The target is an HTH hxlR-type domain-containing protein from Alphaproteobacteria.

Target sequence: MTSTWGVLTLIALKSGTLRFSELRRKVNGVSERMLTQTLQQLEGDRLLTRRSYPVVPPHVEYTLTDLGHEAAAHVECLANWVEDHMPQLAAMPEQA

Starting nanobody, numbered sequentially along the chain: EVQLQASGGGLVQPGGSLRLSCAASGITLSDYFMSWYRQAPGKQREVVATILYGQPPAYQDSVEGRFTISRDMAKNTVYLQMNSLKPEDTAVYFCNALYDDNDDENYWGQGTQVTVSS

Folding the sequences together gives this model.
Amino acid sequence: MTSTWGVLTLIALKSGTLRFSELRRKVNGVSERMLTQTLQQLEGDRLLTRRSYPVVPPHVEYTLTDLGHEAAAHVECLANWVEDHMPQLAAMPEQA
Amino acid sequence: EVQLQASGGGLVQPGGSLRLSCAASGITLSDYFMSWYRQAPGKQREVVATILYGQPPAYQDSVEGRFTISRDMAKNTVYLQMNSLKPEDTAVYFCNALYDDNDDENYWGQGTQVTVSS
């Protein structure tokens, strides 16, 4: 369902409709190929819509669905929890 | 493998006509914006016309009414009919297939020279 890139892409789209290049800039470190695959997966899961504009020059926009907004809220909550507890988690000794 | 093979350029007098062809392989035309771009000497490459399956084509203002983009799905080929050619239409013309504004799904054909001169 959701990869690391999928989580970050959903969170990036919470701000509204974005083009691919805007998403690429917001999802730091993602390759174009990985972002394309991620967007296709999220569209197939019905978490976003892809709208094509046959104008000059042509472009595409991505927008979260209602379900996509729900998913984004949940994954952002989890990501924030992990970030808030990172010093605690890093300090815990691991058993061999 | 994706390949775009553009052809049909040449030398023509002002007011003349040319038809460019772009034969595509490795893609399904219906999934991509198919566009023609041109690049005049010393200028940036600019989009001239674009078409997406199921949608009307769109044109740069300077060519609207003179150029017509079309496609033949059976031949997997895109055309640019250029009528009433002017010297300012002189450029290398490129066929392009675009899924998104990303480089990995943005394919370019070889250029074909169009020269409009007396």
């Amino acid at each position: 369902m959701t990869s690391t890139w999928g989580v970050l892409t959903l969170i990036a789209l919470k701000s509204g409709t974005l083009r691919f290049s805007e998403l690429r800039r917001k999802v730091n470190g993602v390759s174009e190929r990985m972002l394309t695959q991620t967007l296709q997966q999220l569209e197939g899961d019905r978490l976003l819509t892809r709208r094509s504009y046959p104008v000059v020059p042509p472009h595409v926009e991505y927008t979260l669905t209602d379900l996509g907004h729900e998913a984004a809220a949940h994954v952002e909550c989890l990501a924030n929890w992990v970030e808030d507890h990172m010093p605690q988690l890093a300090a815990m000794p691991e058993q061999a | 493998e994706v390949q775009l093979q553009a052809s049909g350029g040449g030398l023509v007098q002002p007011g003349g006509s040319l038809r460019l062809s772009c034969a595509a392989s490795g893609i399904t035309l219906s999934d991509y914006f198919m566009s023609w771009y041109r690049q005049a000497p010393g200028k940036q490459r600019e989009v001239v016309a674009t078409i997406l399956y199921g949608q009307p084509p769109a044109y740069q203002d300077s060519v609207e009414g003179r150029f017509t983009i079309s496609r033949d799905m059976a031949k997997n080929t895109v055309y640019l009919q250029m009528n009433s050619l002017k010297p300012e239409d002189t450029a290398v013309y490129f066929c392009n297939a675009l899924y998104d504004d990303n480089d990995d799904e943005n394919y370019w054909g070889q250029g074909t020279q169009v020269t409009v001169s007396s």

All structures and binding effects here are inferred by computation, not observed.

## Step 1: Asp100Pro

Asp100, in the binder's CDR3, forms a salt bridge with target Arg50, hydrogen-bonds to Tyr62 and lies against Phe20. Modeling suggests that, upon Asp100Pro, the binder loses affinity. No reliable pose emerges, probably because proline cannot make those polar bonds and restricts the backbone.

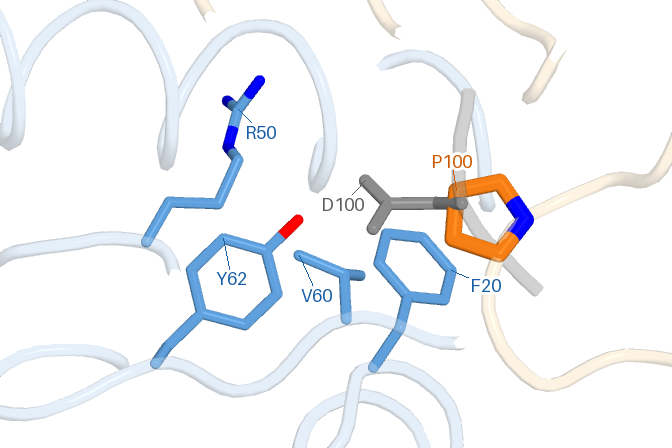
Asp100Pro beside target Phe20, Arg50 and Tyr62, with the old side chain gray, the new one orange and the target blue. The close-ups each come from a single predicted structure, whose polar contacts are dashed; the text goes by what most predictions agree on, which may be fewer bonds.

## Step 2: Leu52Trp + Tyr99Leu + Asn102Leu

Leu52, in CDR2, grazes target Ser52 and Pro54. In CDR3, Tyr99 rests on target Arg50 and bonds to it through the backbone, while Asn102 contacts target Phe20 and Glu32 and hydrogen-bonds to Thr36. Here the combination lowers predicted binding. The pose is uncertain, and no single mutation can be blamed.

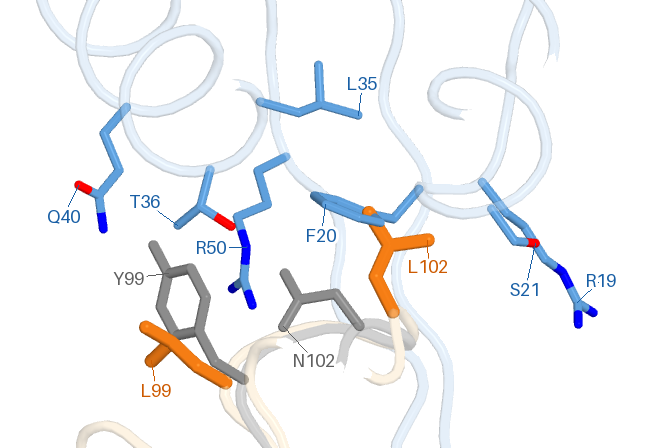
Tyr99Leu and Asn102Leu, overlaid on the earlier pose, near target Phe20, Thr36 and Arg50.

## Step 3: Ala58Trp

Ala58, in CDR2, sits against Val55 in the target's proline-rich loop. Following Ala58Trp, the modeled complex shows impaired binding. The binder cannot be placed reliably, and a large indole may not fit here.

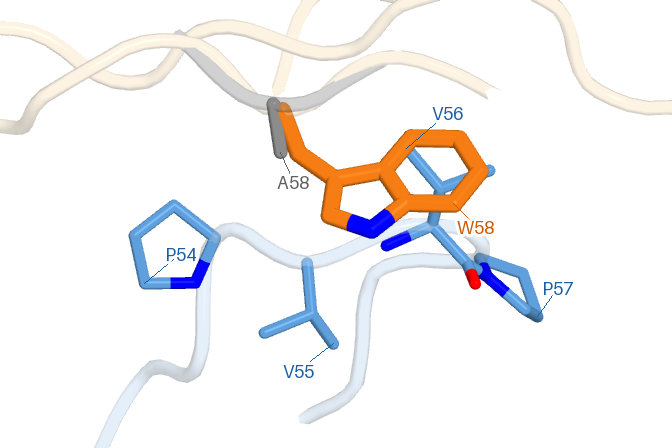
Ala58Trp, overlaid on the earlier pose, near target Pro54, Val55 and Val56.

## Step 4: Ala58Ser

Ala58Ser adds a hydroxyl to the same methyl that touches target Val55. Modeling suggests a loss of affinity, again with an uncertain pose. Taken with tryptophan, this implies a preference for something both small and nonpolar.

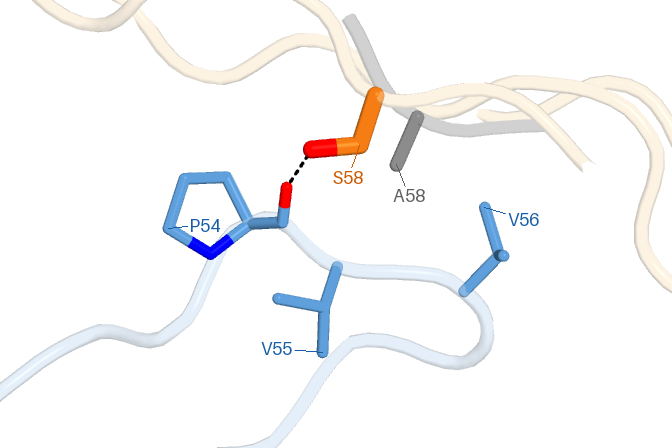
Ala58Ser beside target Pro54, Val55 and Val56.

## Step 5: Asn102Asp

The binder's Asn102 hydrogen-bonds to target Thr36, next to Phe20 and Glu32. Here Asn102Asp lowers predicted binding. No dependable pose results. Aspartate keeps the shape but loses a hydrogen-bond donor, and its charge probably repels target Glu32.

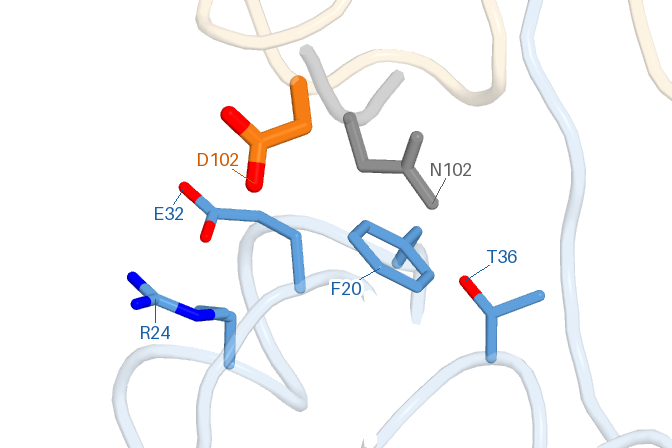
Asn102Asp among target Phe20, Glu32 and Thr36.

## Step 6: Leu98Met

Leu98, in CDR3, leans on target Pro58. Following Leu98Met, the complex shows improved predicted binding, and this variant becomes the current lead. Methionine keeps the contact, and binder Leu52 now settles onto target Pro54. The flexible, unbranched side chain may allow a closer fit to the loop.

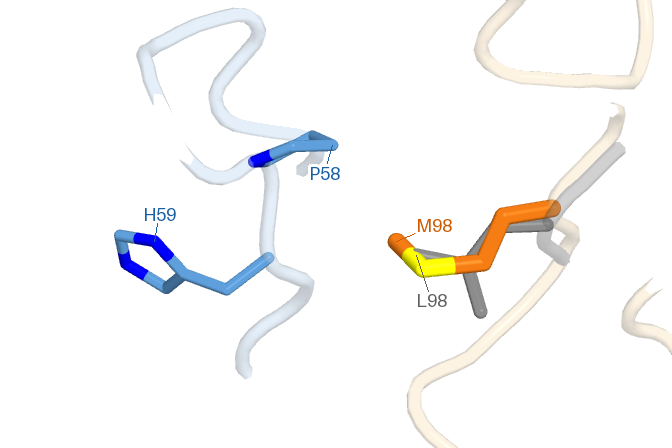
Leu98Met beside target Pro58 and His59.

## Step 7: Phe33Ser

Phe33, in CDR1, spans target Ser52, Tyr53, Pro54, Pro58, His59 and Val60. Modeling suggests that, upon Phe33Ser, the binder loses much affinity. Its placement becomes unreliable, presumably because a small polar group cannot cover this broad patch.

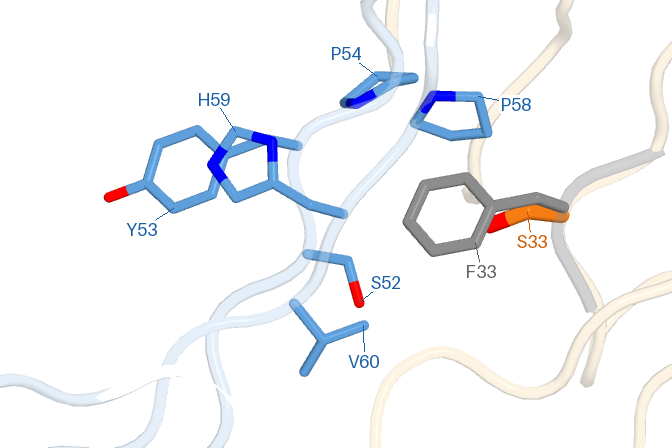
Phe33Ser, overlaid on the earlier pose, near target Tyr53, Pro54, Pro58 and Val60.

## Step 8: Leu52Ala

In the current lead, Leu52 rests on target Pro54. Here Leu52Ala sharply lowers predicted binding. No trustworthy pose is found. Alanine probably cannot reach the proline, although so modest a contact may not explain the whole loss.

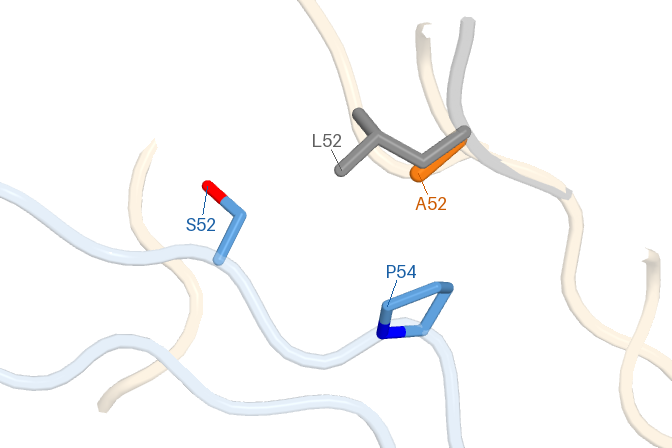
Leu52Ala, overlaid on the earlier pose, near target Ser52 and Pro54.

## Step 9: Tyr99Trp

The binder's Tyr99 lies along target Arg50 and makes a backbone hydrogen bond to it. Following Tyr99Trp, the modeled complex shows impaired binding. Tryptophan keeps both interactions, and binder Asp101 even gains a salt bridge to target Arg19, so the contacts do not explain the decline.

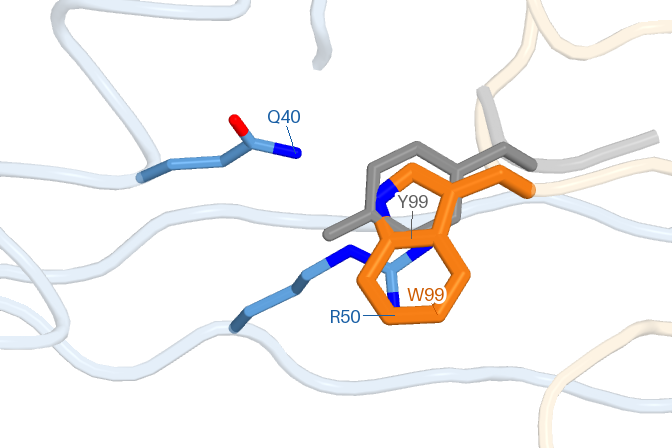
Tyr99Trp beside target Gln40 and Arg50.

## Step 10: Ser35Ala + Asp101Val + Asp103Asn

Ser35, in CDR1, brushes target Pro58. In CDR3, Asp101 only skims target Arg19, Phe20 and Ser21, while Asp103 makes a backbone hydrogen bond to target Glu32 despite their like charges. Modeling suggests a large loss of affinity. With the pose unresolved and the mutations made together, the cause is unclear.

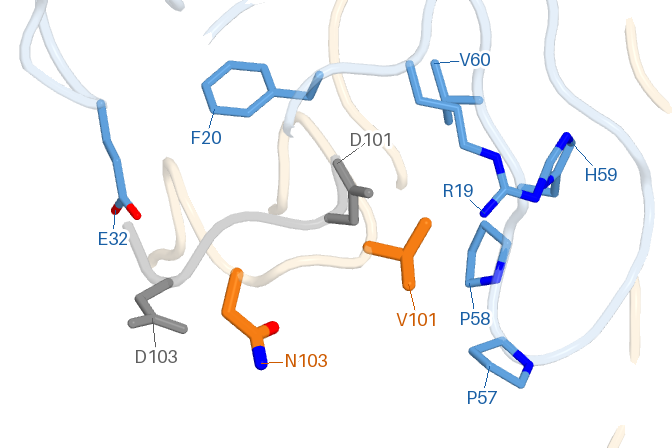
Asp101Val and Asp103Asn near target Arg19, Phe20 and Glu32.

## Step 11: Phe33Leu

Phe33Leu replaces the binder's ring, which covers the target's loop and flanking strands, with an aliphatic group. Here the mutation lowers predicted binding. Leucine retains target Ser52, Pro54, Pro58 and His59 but loses Tyr53 and Val60, and binder Asp104 loses its backbone bond to target Glu32. The milder loss than with serine suggests that both greasiness and breadth matter.

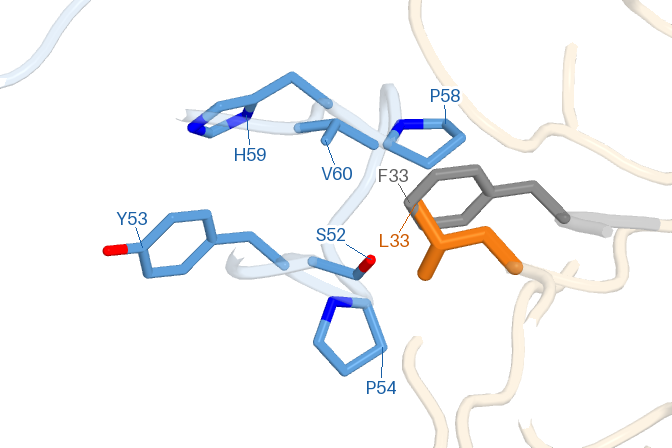
Phe33Leu among target Tyr53, Pro54, Pro58 and Val60.

## Step 12: Asp101Trp

The binder's Asp101 has only marginal contact with target Arg19, Phe20 and Ser21. Following Asp101Trp, the complex shows improved predicted binding, and the mutation joins the current lead.

Tryptophan occupies a different site, against target Leu39, Gln40, Glu43, Arg50 and Tyr62, with a backbone hydrogen bond involving Tyr62. Its neighbors rearrange: binder Asp100 gains hydrogen bonds to target Arg50 and Ser52, and Asn102 gains one to Glu32. Binder Tyr99 leaves target Arg50, and Leu52 leaves Pro54. Burying the indole between helix and strand probably outweighs these losses.

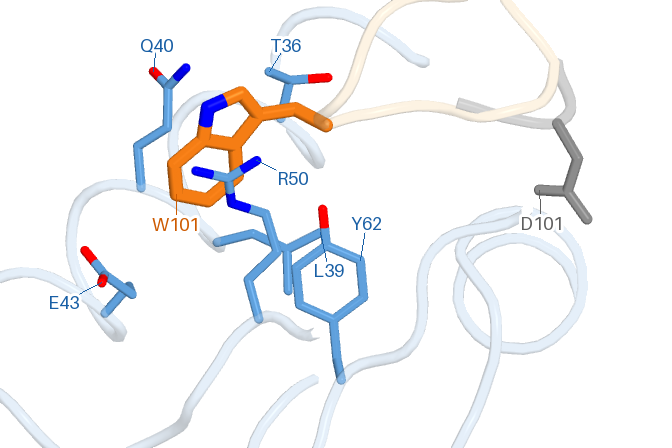
Asp101Trp, with the old binder overlaid on the new pose, among target Leu39, Gln40, Glu43, Arg50 and Tyr62.

## Step 13: Thr50Phe

Thr50, in CDR2, nestles against target Pro54, Val55 and Pro58. Modeling suggests that, upon Thr50Phe, affinity falls steeply. No credible pose remains, probably because the ring is too bulky for this space.

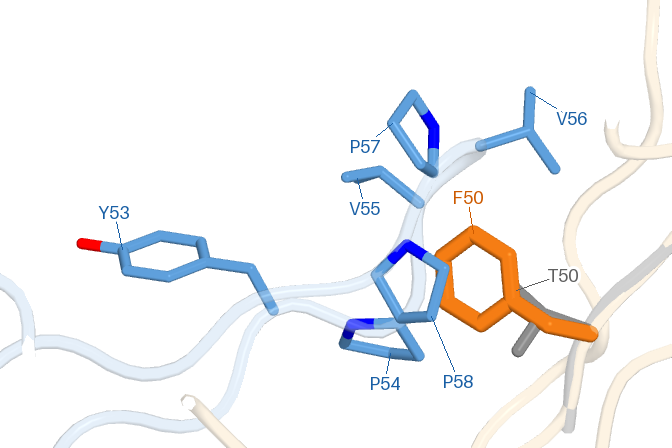
Thr50Phe, overlaid on the earlier pose, near target Pro54, Val55 and Pro58.

## Step 14: Tyr99Asp + Asp100Tyr

Binder Tyr99 now hydrogen-bonds to target Gln40, while Asp100 bonds to target Arg50, through backbone and salt bridge, and to Ser52. Here the swap lowers predicted binding.

Asp99 finds no lasting partner, and Tyr100 merely leans on target Arg50. Binder Ala58 gains target Pro54, but Phe33 loses Tyr53, Thr50 loses Val55 and Gln55 loses Pro54. The missing polar bonds are a likely cause, though the two mutations cannot be separated.

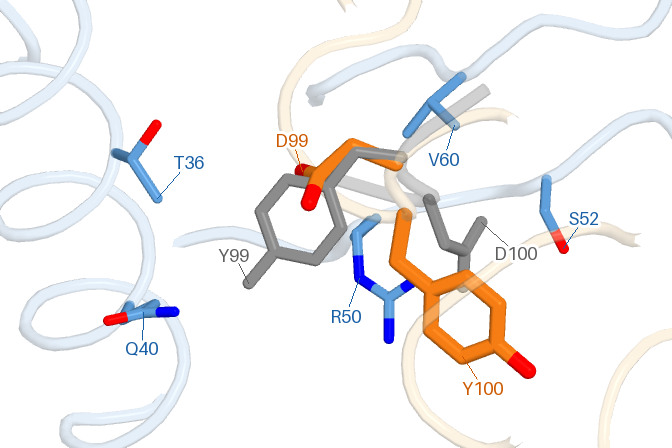
Tyr99Asp and Asp100Tyr near target Gln40, Arg50 and Ser52.

## Step 15: Thr50Val + Asp103Glu

Binder Thr50 contacts target Pro54, Val55 and Pro58, while Asp103 now only brushes target Arg19, Phe20, Ser21, His59 and Val60. Following both mutations, the modeled complex shows improved binding, and both enter the current lead.

Val50 keeps the two prolines, and binder Leu52 regains target Pro54. Glu103 forms a salt bridge with target Arg19 and a hydrogen bond to the Val60 backbone. Valine offers a nonpolar surface at threonine's size, and glutamate offers longer reach. Either or both could account for the gain.

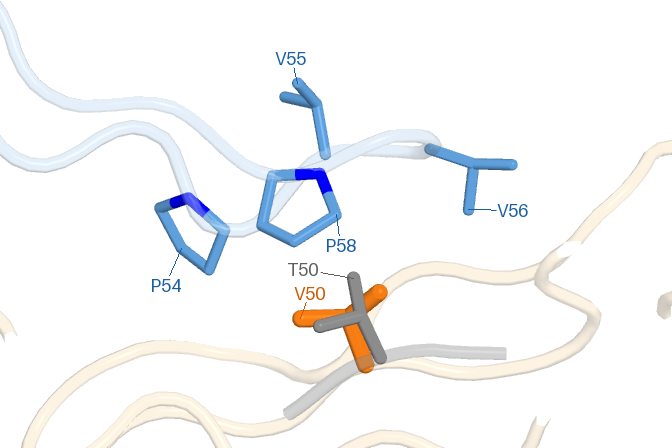
Thr50Val beside target Pro54, Val55 and Pro58.

## Step 16: Tyr59Met + Asp100Asn + Asp104Leu

Tyr59, in CDR2, grazes target Val56. Binder Asp100 holds target Arg50 and Ser52, and Asp104, in CDR3, sits near the like-charged target Glu32. Modeling suggests that the binder gains affinity, and all three mutations are kept.

Met59 remains peripheral. Asn100 gives up the salt bridge but hydrogen-bonds to target Arg50 and Ser52. Leu104 lies against target Phe20, Ser21 and Glu32. Replacing repulsion with packing plausibly helps, though no mutation is tested alone.

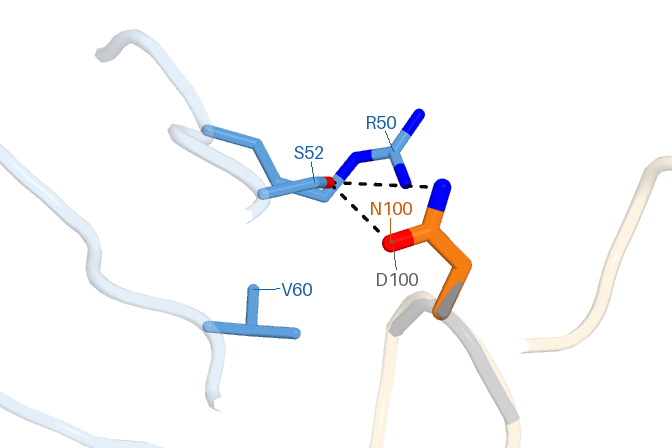
Asp100Asn beside target Arg50, Ser52 and Val60.

## What the target wants

The best design carries Thr50Val + Tyr59Met + Leu98Met + Asp100Asn + Asp101Trp + Asp103Glu + Asp104Leu. It is predicted to bind far better than the starting nanobody, with a confidently modeled interface.

Final sequence: EVQLQASGGGLVQPGGSLRLSCAASGITLSDYFMSWYRQAPGKQREVVAVILYGQPPAMQDSVEGRFTISRDMAKNTVYLQMNSLKPEDTAVYFCNAMYNWNELENYWGQGTQVTVSS

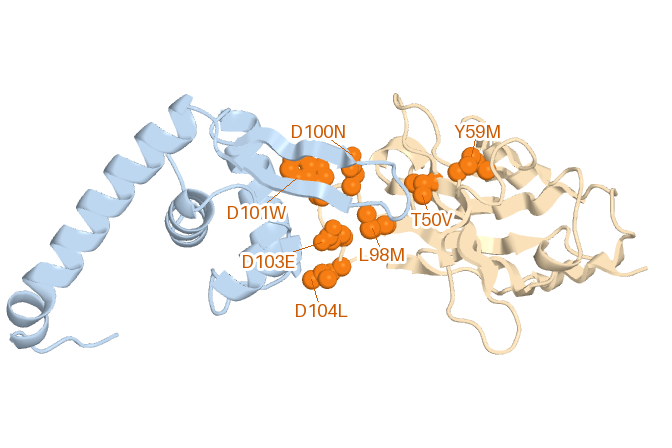
The final complex, with the target pale blue, the binder pale orange and the mutated side chains as orange spheres.

Around the target's loop from Pro54 to Pro58, the predictions favor nonpolar side chains of well-matched size. On the binder, that means a broad aromatic at 33, a compact residue such as valine at 50, leucine at 52, alanine at 58 and methionine at 98.

Along the target's helices and strands, they favor binder Trp101 as an anchor, with Tyr99 reaching target Gln40 and a small hydrogen-bonding residue at 100 facing Arg50 and Ser52. A neutral amide at 102 suits target Glu32. Binder Glu103 near target Arg19 and Leu104 against Phe20 also appear favorable, though each is supported only in combination.

The predictions argue against shrinking binder positions 33 or 52, adding bulk at 50 or 58, making 58 polar, placing tryptophan at 99 or proline at 100, and bringing negative charge close to target Glu32.